Biochemist: The target is a monooxygenase from Alphaproteobacteria.

Target sequence: MITALFQFKVKDGTTRDEVFINIKNVEPKFEGVAGFIRTNFVFNGKRGIGGGVYTWETREAAEKVYAEGGPWREAIRTLYGVDPDITIFETPVIVDNEQNEIKSAA

Starting minibinder: SDELERALEGYTPAELRAMMAPFAHMAFFYVLANRDPGDDSTPEELQRRADELVAESDARYERVIARKQ

Predicted starting complex, target first:
Amino acid sequence: MITALFQFKVKDGTTRDEVFINIKNVEPKFEGVAGFIRTNFVFNGKRGIGGGVYTWETREAAEKVYAEGGPWREAIRTLYGVDPDITIFETPVIVDNEQNEIKSAA
Amino acid sequence: SDELERALEGYTPAELRAMMAPFAHMAFFYVLANRDPGDDSTPEELQRRADELVAESDARYERVIARKQ
Repeated sequence: MITALFQFKVKDGTTRDEVFINIKNVEPKFEGVAGFIRTNFVFNGKRGIGGGVYTWETREAAEKVYAEGGPWREAIRTLYGVDPDITIFETPVIVDNEQNEIKSAA
Repeated sequence: SDELERALEGYTPAELRAMMAPFAHMAFFYVLANRDPGDDSTPEELQRRADELVAESDARYERVIARKQ
């Protein structure tokens, strides 16, 4: 299991309402995606940071999809003029208190 | 471009959808960051601009997915 942290700089003065409208609009695209275990949308208005925290079943799938020099990174650079700020962590354990589950990496 | 579309052929439909979702998320923040001074657009109007950017990209991914099905 891995966790990918995606971070995007947001313009000063970006409001909570603007971010939440976007999250509600894009949230359906994250539903039913094979390989995603959990998606957390995150926002820190004071620091000007938006993003997502995506937990993946397999490191190989996530690394293939978001690889340096891969087509996804190239599309981001071409359309947005930036490299995305992506940090990938190994996730040895997930503790889910709501479902009373402990999920361990294989 | 044709080069990007060819590169996408090496991915499964599920992998392609995993690319599309974060890409769509970033589009809105790009629109916000590039807003002209004095732009009075509502959050809904800004989201529609982001949707236009995403729609062009999504069309490329959907063409590839369709060819695999």

Structural biologist: All structures and binding changes here are computed predictions, not laboratory measurements.

Biochemist: The first design makes A21E, H25E and F28S. Binder Ala21 touches target Lys29 and Phe30, His25 meets target Phe8, Val26, Phe41 and Gly51, and Phe28 meets target Glu18 and Asn22. What is the expected affinity change?

Structural biologist: A large predicted decrease, with no reliable binding pose. Placing a negative charge in His25's mostly nonpolar surroundings may be costly, though these changes cannot be separated.

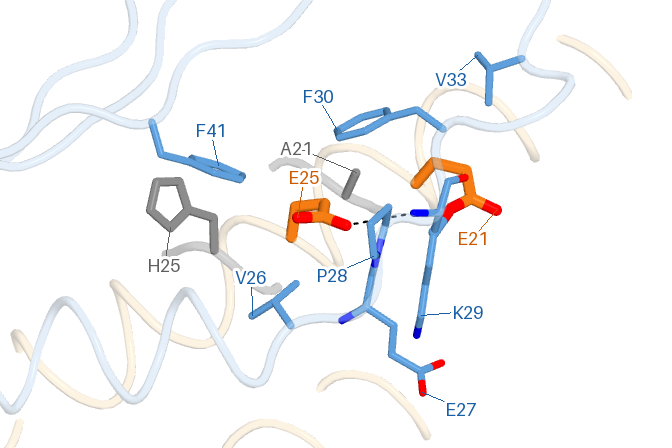
H25E and A21E near target Val26, Lys29, Phe30 and Phe41, with old side chains gray, new ones orange and target residues blue. Throughout, dashed lines are the polar contacts of just the one model drawn; only those that persist from model to model count as bonds in the text.

Biochemist: Back on the starting design, take M20K, F23W, M26Y and F28W. Binder Phe23 and Met26 both touch target Ile76 and Tyr80, while Met20 grazes target Lys29. Does this raise, lower or preserve binding?

Structural biologist: It lowers predicted binding, and the binder's placement becomes uncertain. Three larger aromatic side chains may crowd the interface.

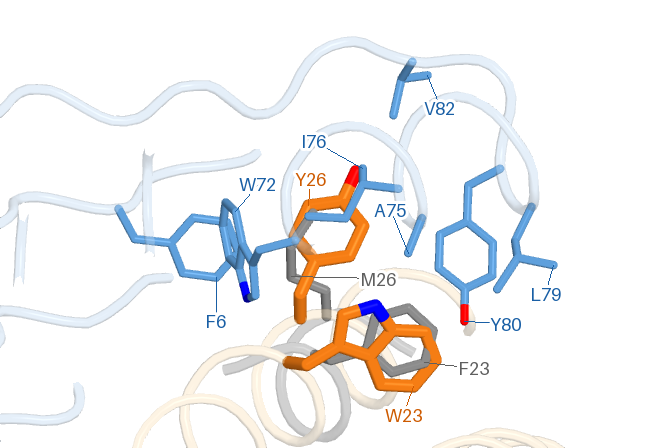
F23W and M26Y near target Trp72, Ile76 and Tyr80.

Biochemist: What would you expect from L8A, F28R, Y30F and L32Y? Binder Leu8 rests on target Pro71 and Tyr30 on target Tyr80, while Leu32 skims target Lys11, Thr14 and Glu18.

Structural biologist: Expect roughly unchanged binding, so the starting design stays. The pose shifts, with binder Arg28 and Tyr32 hydrogen-bonding to target Asn22 and binder Phe30 reaching target Phe6 and Phe8. Loosened or lost contacts with target Pro71, Lys64 and Trp56 may offset those gains.

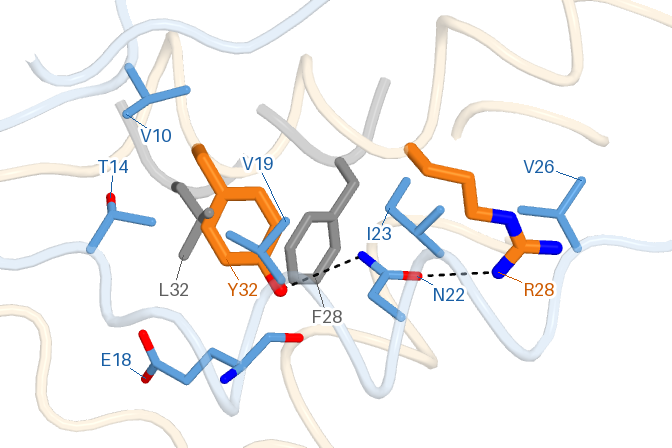
L32Y and F28R near target Val10, Glu18, Asn22 and Val26.

Biochemist: Would F23Y, R35V and Y61V leave binding unaffected? Binder Phe23 lies against target Ala75, Ile76, Leu79 and Tyr80; binder Arg35 and Tyr61 only brush the target.

Structural biologist: No, predicted binding drops, without a dependable pose. The added hydroxyl at position 23 may fit poorly, but the other changes could matter too.

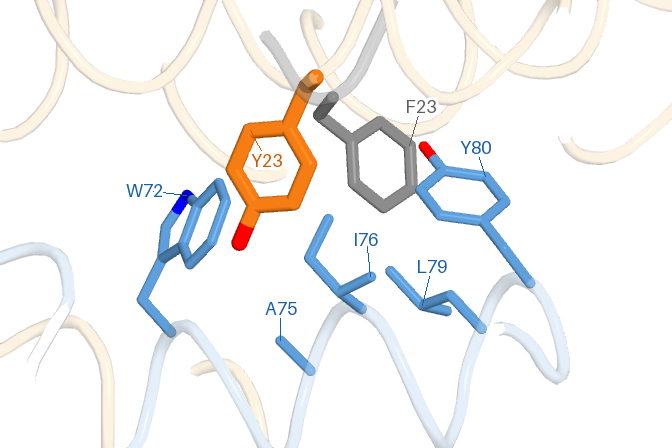
F23Y near target Ala75, Ile76, Leu79 and Tyr80.

Biochemist: Next come E15F, A21I, M26F and F28K. Binder Glu15 forms a salt bridge with target Lys64, and Ala21 sits against target Phe30. How should affinity change?

Structural biologist: A large decrease is predicted, and no pose is trustworthy. Phenylalanine cannot keep that salt bridge, and branched isoleucine may need more room than position 21 offers.

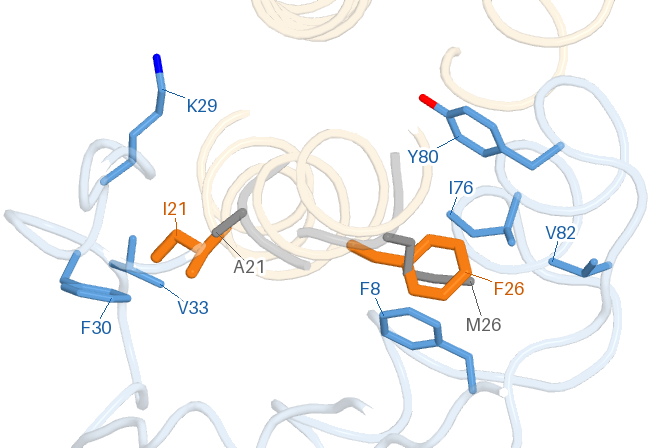
M26F and A21I near target Phe8, Lys29, Phe30 and Tyr80.

Biochemist: Do A14R, E15R, A33V and E44M raise, lower or preserve binding? Binder Ala14 touches target Ala34, Glu15 pairs with target Lys64, and the other two make only glancing contact.

Structural biologist: They sharply lower predicted binding, leaving the pose unresolved. Arginine at position 15 plausibly turns attraction to that lysine into repulsion.

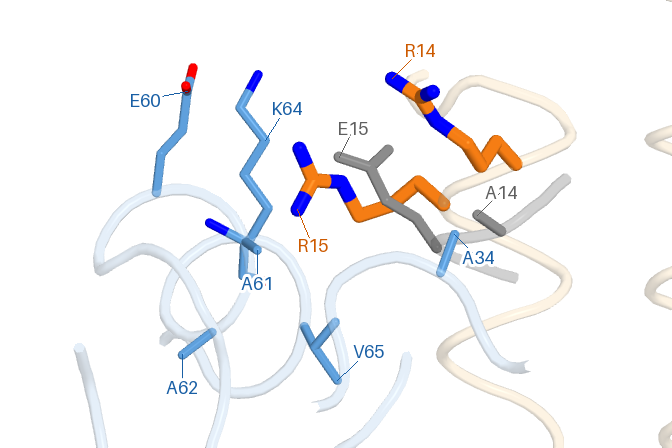
E15R and A14R near target Ala34, Lys64 and Val65.

Biochemist: What would you expect from L8W, A21Y, F28N and V54W? Binder Leu8 meets target Pro71, and Ala21 touches target Lys29, which binder Val54 just reaches.

Structural biologist: Expect weaker binding, likely. There is no convincing pose to inspect, but two new rings near target Lys29 could hold the binder away.

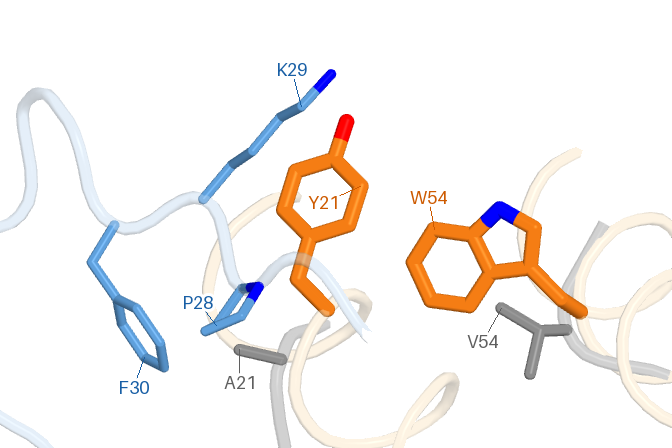
A21Y and V54W near target Pro28, Lys29 and Phe30.

Biochemist: Is it true that Y11D, A18L and Y61R leave binding unaffected? Binder Tyr11 lies on target Lys64 and Pro71. Binder Ala18 touches target Trp56, with a backbone hydrogen bond to target Tyr66.

Structural biologist: No, predicted binding falls steeply, with no clear placement. Aspartate gives up the tyrosine's broad packing surface, and leucine may be too large beside target Trp56.

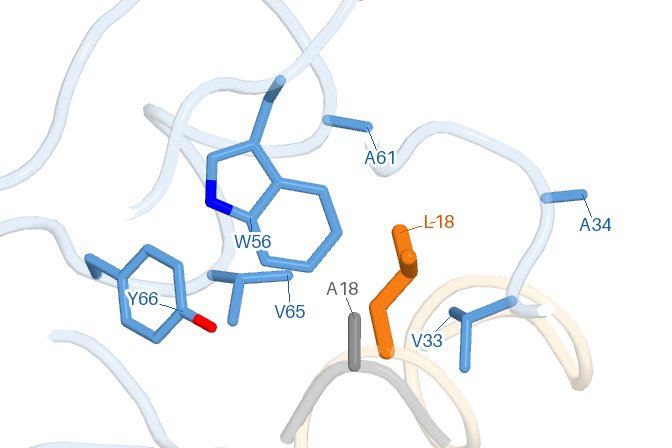
A18L near target Trp56, Val65 and Tyr66.

Biochemist: Now P22M, F29L and P43V. Binder Pro22 touches target Phe6, Phe30, Tyr54 and Tyr66; Phe29 meets target Phe8, Val10 and Val19; Pro43 meets target Glu18 and Ile21. What is the expected affinity change?

Structural biologist: A large predicted increase, making this the best design so far. Binder Met22 sits among target Phe30, Phe36, Tyr54, Trp56, Tyr66 and Trp72. Binder Leu29 meets target Phe6, Phe8 and Gly50, and Val43 keeps target Ile21. Flexible methionine probably fills the aromatic pocket better, and removing proline may steady the second helix, though no change is tested alone.

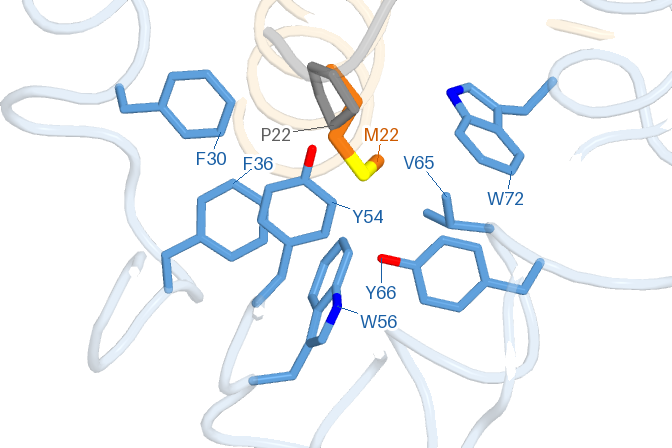
P22M near target Phe30, Phe36, Tyr54, Trp56, Tyr66 and Trp72.

Biochemist: Carrying those three forward, add M19I, F23H and Y61N. Binder Met19 touches target Val65 and Trp72, Phe23 meets target Trp72, Ala75 and Ile76, and Tyr61 grazes target Pro71. Does binding rise, fall or hold?

Structural biologist: It falls in the prediction. Binder Ile19 keeps the same partners and His23 hydrogen-bonds to target Tyr80, but binder Ala27 loses that tyrosine and Met22 loses target Trp72. The new bond apparently cannot repay the disturbed packing.

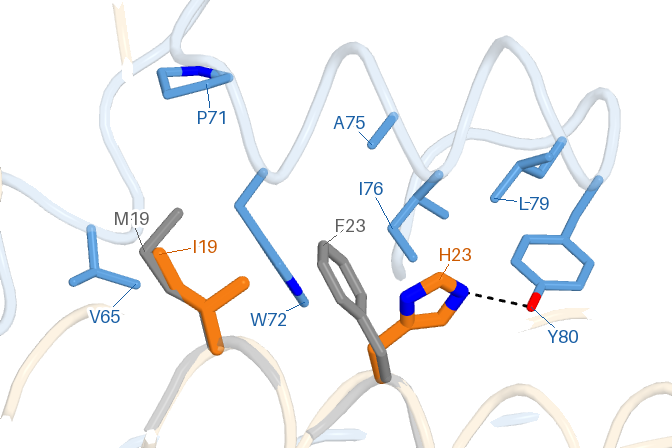
F23H and M19I near target Val65, Trp72, Ile76 and Tyr80.

Biochemist: What would you expect from E15V, D36W and V43Y? Binder Glu15 touches target Ala61 and Val65 besides its salt bridge, Asp36 skims target Lys11, and Val43 meets target Ile21.

Structural biologist: Expect weaker binding, probably. Binder Val15 still touches target Lys64 but cannot pair with its charge, and nearby hydrogen bonds to that lysine disappear. Binder Trp36 reaches target Tyr80 and Tyr43 bonds to target Glu18's backbone, seemingly too little compensation.

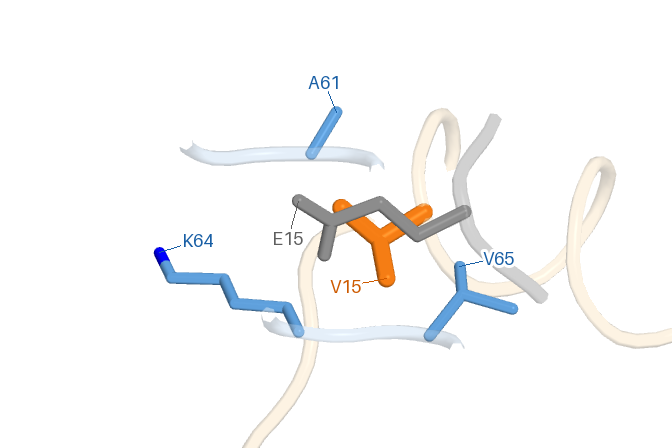
E15V near target Ala61, Lys64 and Val65.

Biochemist: Would A14G, L53A and D58P leave binding unaffected? Binder Ala14 rests on target Ala34, Leu53 brushes target Leu79 and Tyr80, and Asp58 grazes target Lys29.

Structural biologist: No, predicted binding drops. The new residues make little or no contact, and backbone hydrogen bonds to target Tyr80 vanish. Glycine's flexibility and proline's missing amide hydrogen may unsettle the binder's helices.

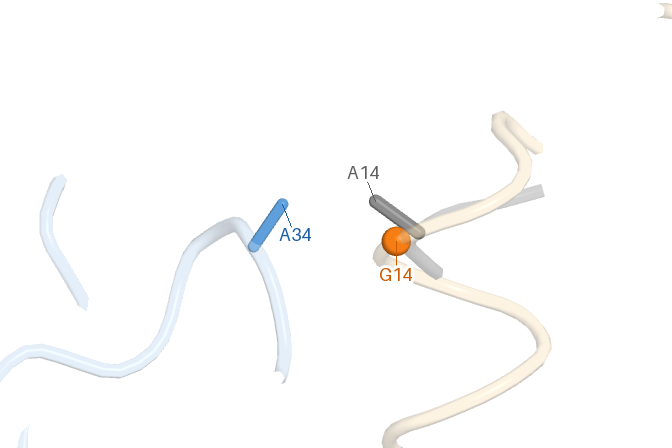
A14G beside target Ala34.

Biochemist: How should affinity change with R17K, A21T and Y30F? Binder Arg17 skims target Val33, Ala21 meets target Lys29 and Phe30, and Tyr30 touches target Phe8 and Tyr80.

Structural biologist: A large decrease is predicted. Binder Lys17 and Thr21 keep their neighbors and binder Phe30 meets target Leu79 and Tyr80, but Met22 loses target Phe30. Since Y30F appeared earlier in a neutral design, I tentatively suspect threonine's branch of disturbing the pocket.

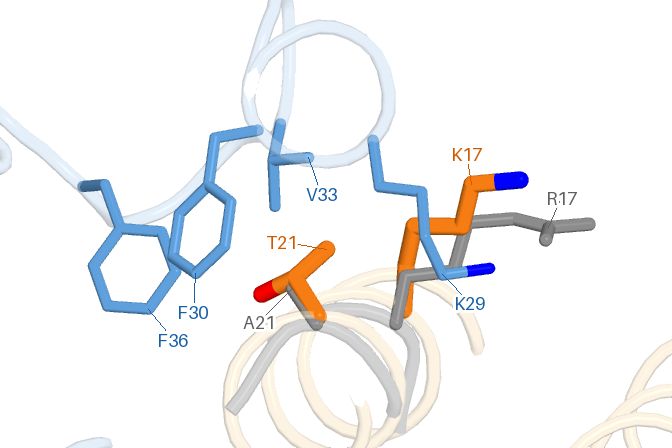
A21T and R17K near target Lys29, Phe30 and Val33.

Biochemist: Take Y11F, M19L, L29N and V43I. Binder Tyr11 hydrogen-bonds to target Lys64's backbone, and Leu29 lies against target Phe6, Phe8 and Gly50. Is binding raised, lowered or preserved?

Structural biologist: Predicted binding is greatly lowered. Binder Phe11, Leu19 and Ile43 retain their packing partners, but the tyrosine's bond is gone. Binder Asn29 keeps target Phe8 and bonds to target Lys9's backbone, losing its other partners. A polar amide probably suits this aromatic patch poorly.

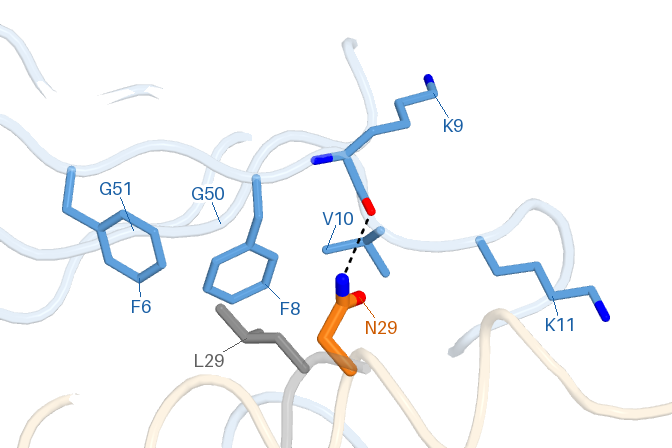
L29N near target Phe6, Phe8, Lys9 and Gly50.

Biochemist: What would you expect from G10S, F23E, D40P and Q47Y? Binder Gly10 has a backbone hydrogen bond to target Lys64, Phe23 touches target Trp72, Ala75 and Ile76, Asp40 has no lasting contact, and Gln47 meets target Asn25.

Structural biologist: Expect stronger binding, probably; this becomes the best design so far. Binder Ser10 keeps the bond, Glu23 makes only faint contact, and Pro40 stays clear. Binder Tyr47 and Phe28's backbone hydrogen-bond to target Asn22, while Met26 gains target Val82 and Pro84. Those gains may outweigh the lost ring, though no single change can be credited.

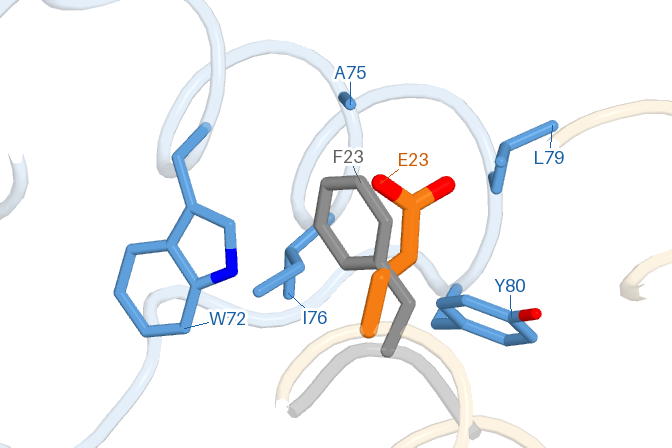
F23E near target Trp72, Ala75 and Leu79.

Biochemist: With those four kept, would A18M, A24W and N34W leave binding unaffected? Binder Ala18 touches target Phe36 and Trp56, Ala24 meets target Lys29, and Asn34 grazes target Lys11.

Structural biologist: No, predicted binding drops. Binder Met18 adds target Val33 and Gly35, while neither tryptophan gains a partner. Binder Tyr11 loses its hydrogen bond and His25 loses target Gly51, suggesting that extra bulk displaces other contacts.

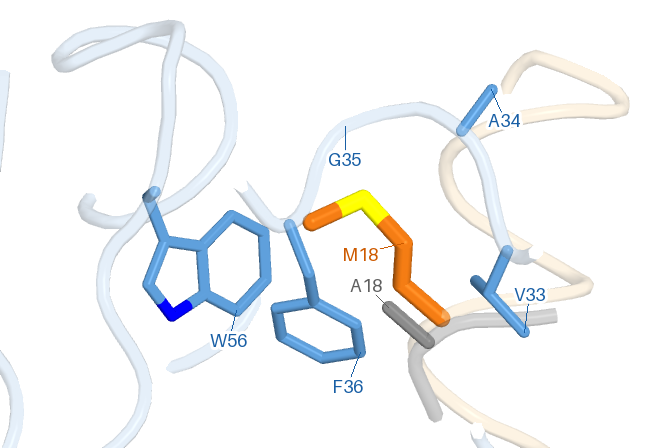
A18M near target Val33, Gly35, Phe36 and Trp56.

Biochemist: Which design is best overall?

Structural biologist: The one carrying G10S, P22M, F23E, F29L, D40P, P43V and Q47Y. It is predicted to bind far better than the start, with a confidently modelled interface.

Final sequence: SDELERALESYTPAELRAMMAMEAHMAFLYVLANRDPGDPSTVEELYRRADELVAESDARYERVIARKQ

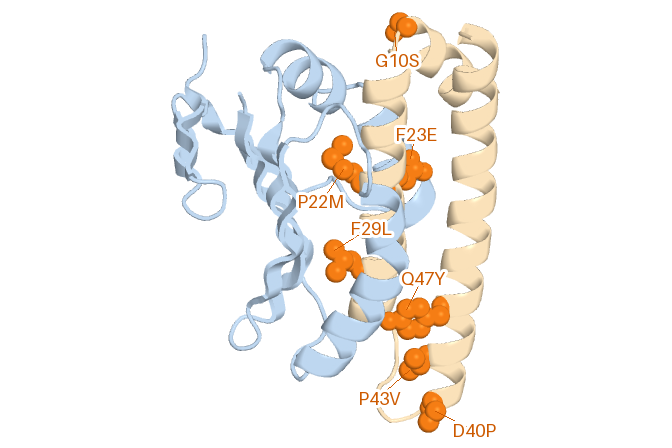
The final complex, with the target pale blue, the binder pale orange and side chains that differ from the start as orange spheres.

Biochemist: What does this target want from a binder?

Structural biologist: The predictions favor a second helix that lays flexible nonpolar side chains against the target's aromatic residues: binder Met22 in the pocket around target Trp56, and Met26 and Leu29 against target Phe6 and Phe8. Binder His25 adds a hydrogen bond to target Tyr54. Around this core, they favor binder Tyr11 and Glu15 holding target Lys64, and hydrogen-bond partners such as Tyr47 for target Asn22. Binder position 23 need not be aromatic.

They disfavor enlarging binder Ala18 or Ala21, removing the negative charge at 15, making 29 polar, and putting glycine at 14 with proline at 58. Because the changes come in groups, each of these preferences remains an inference.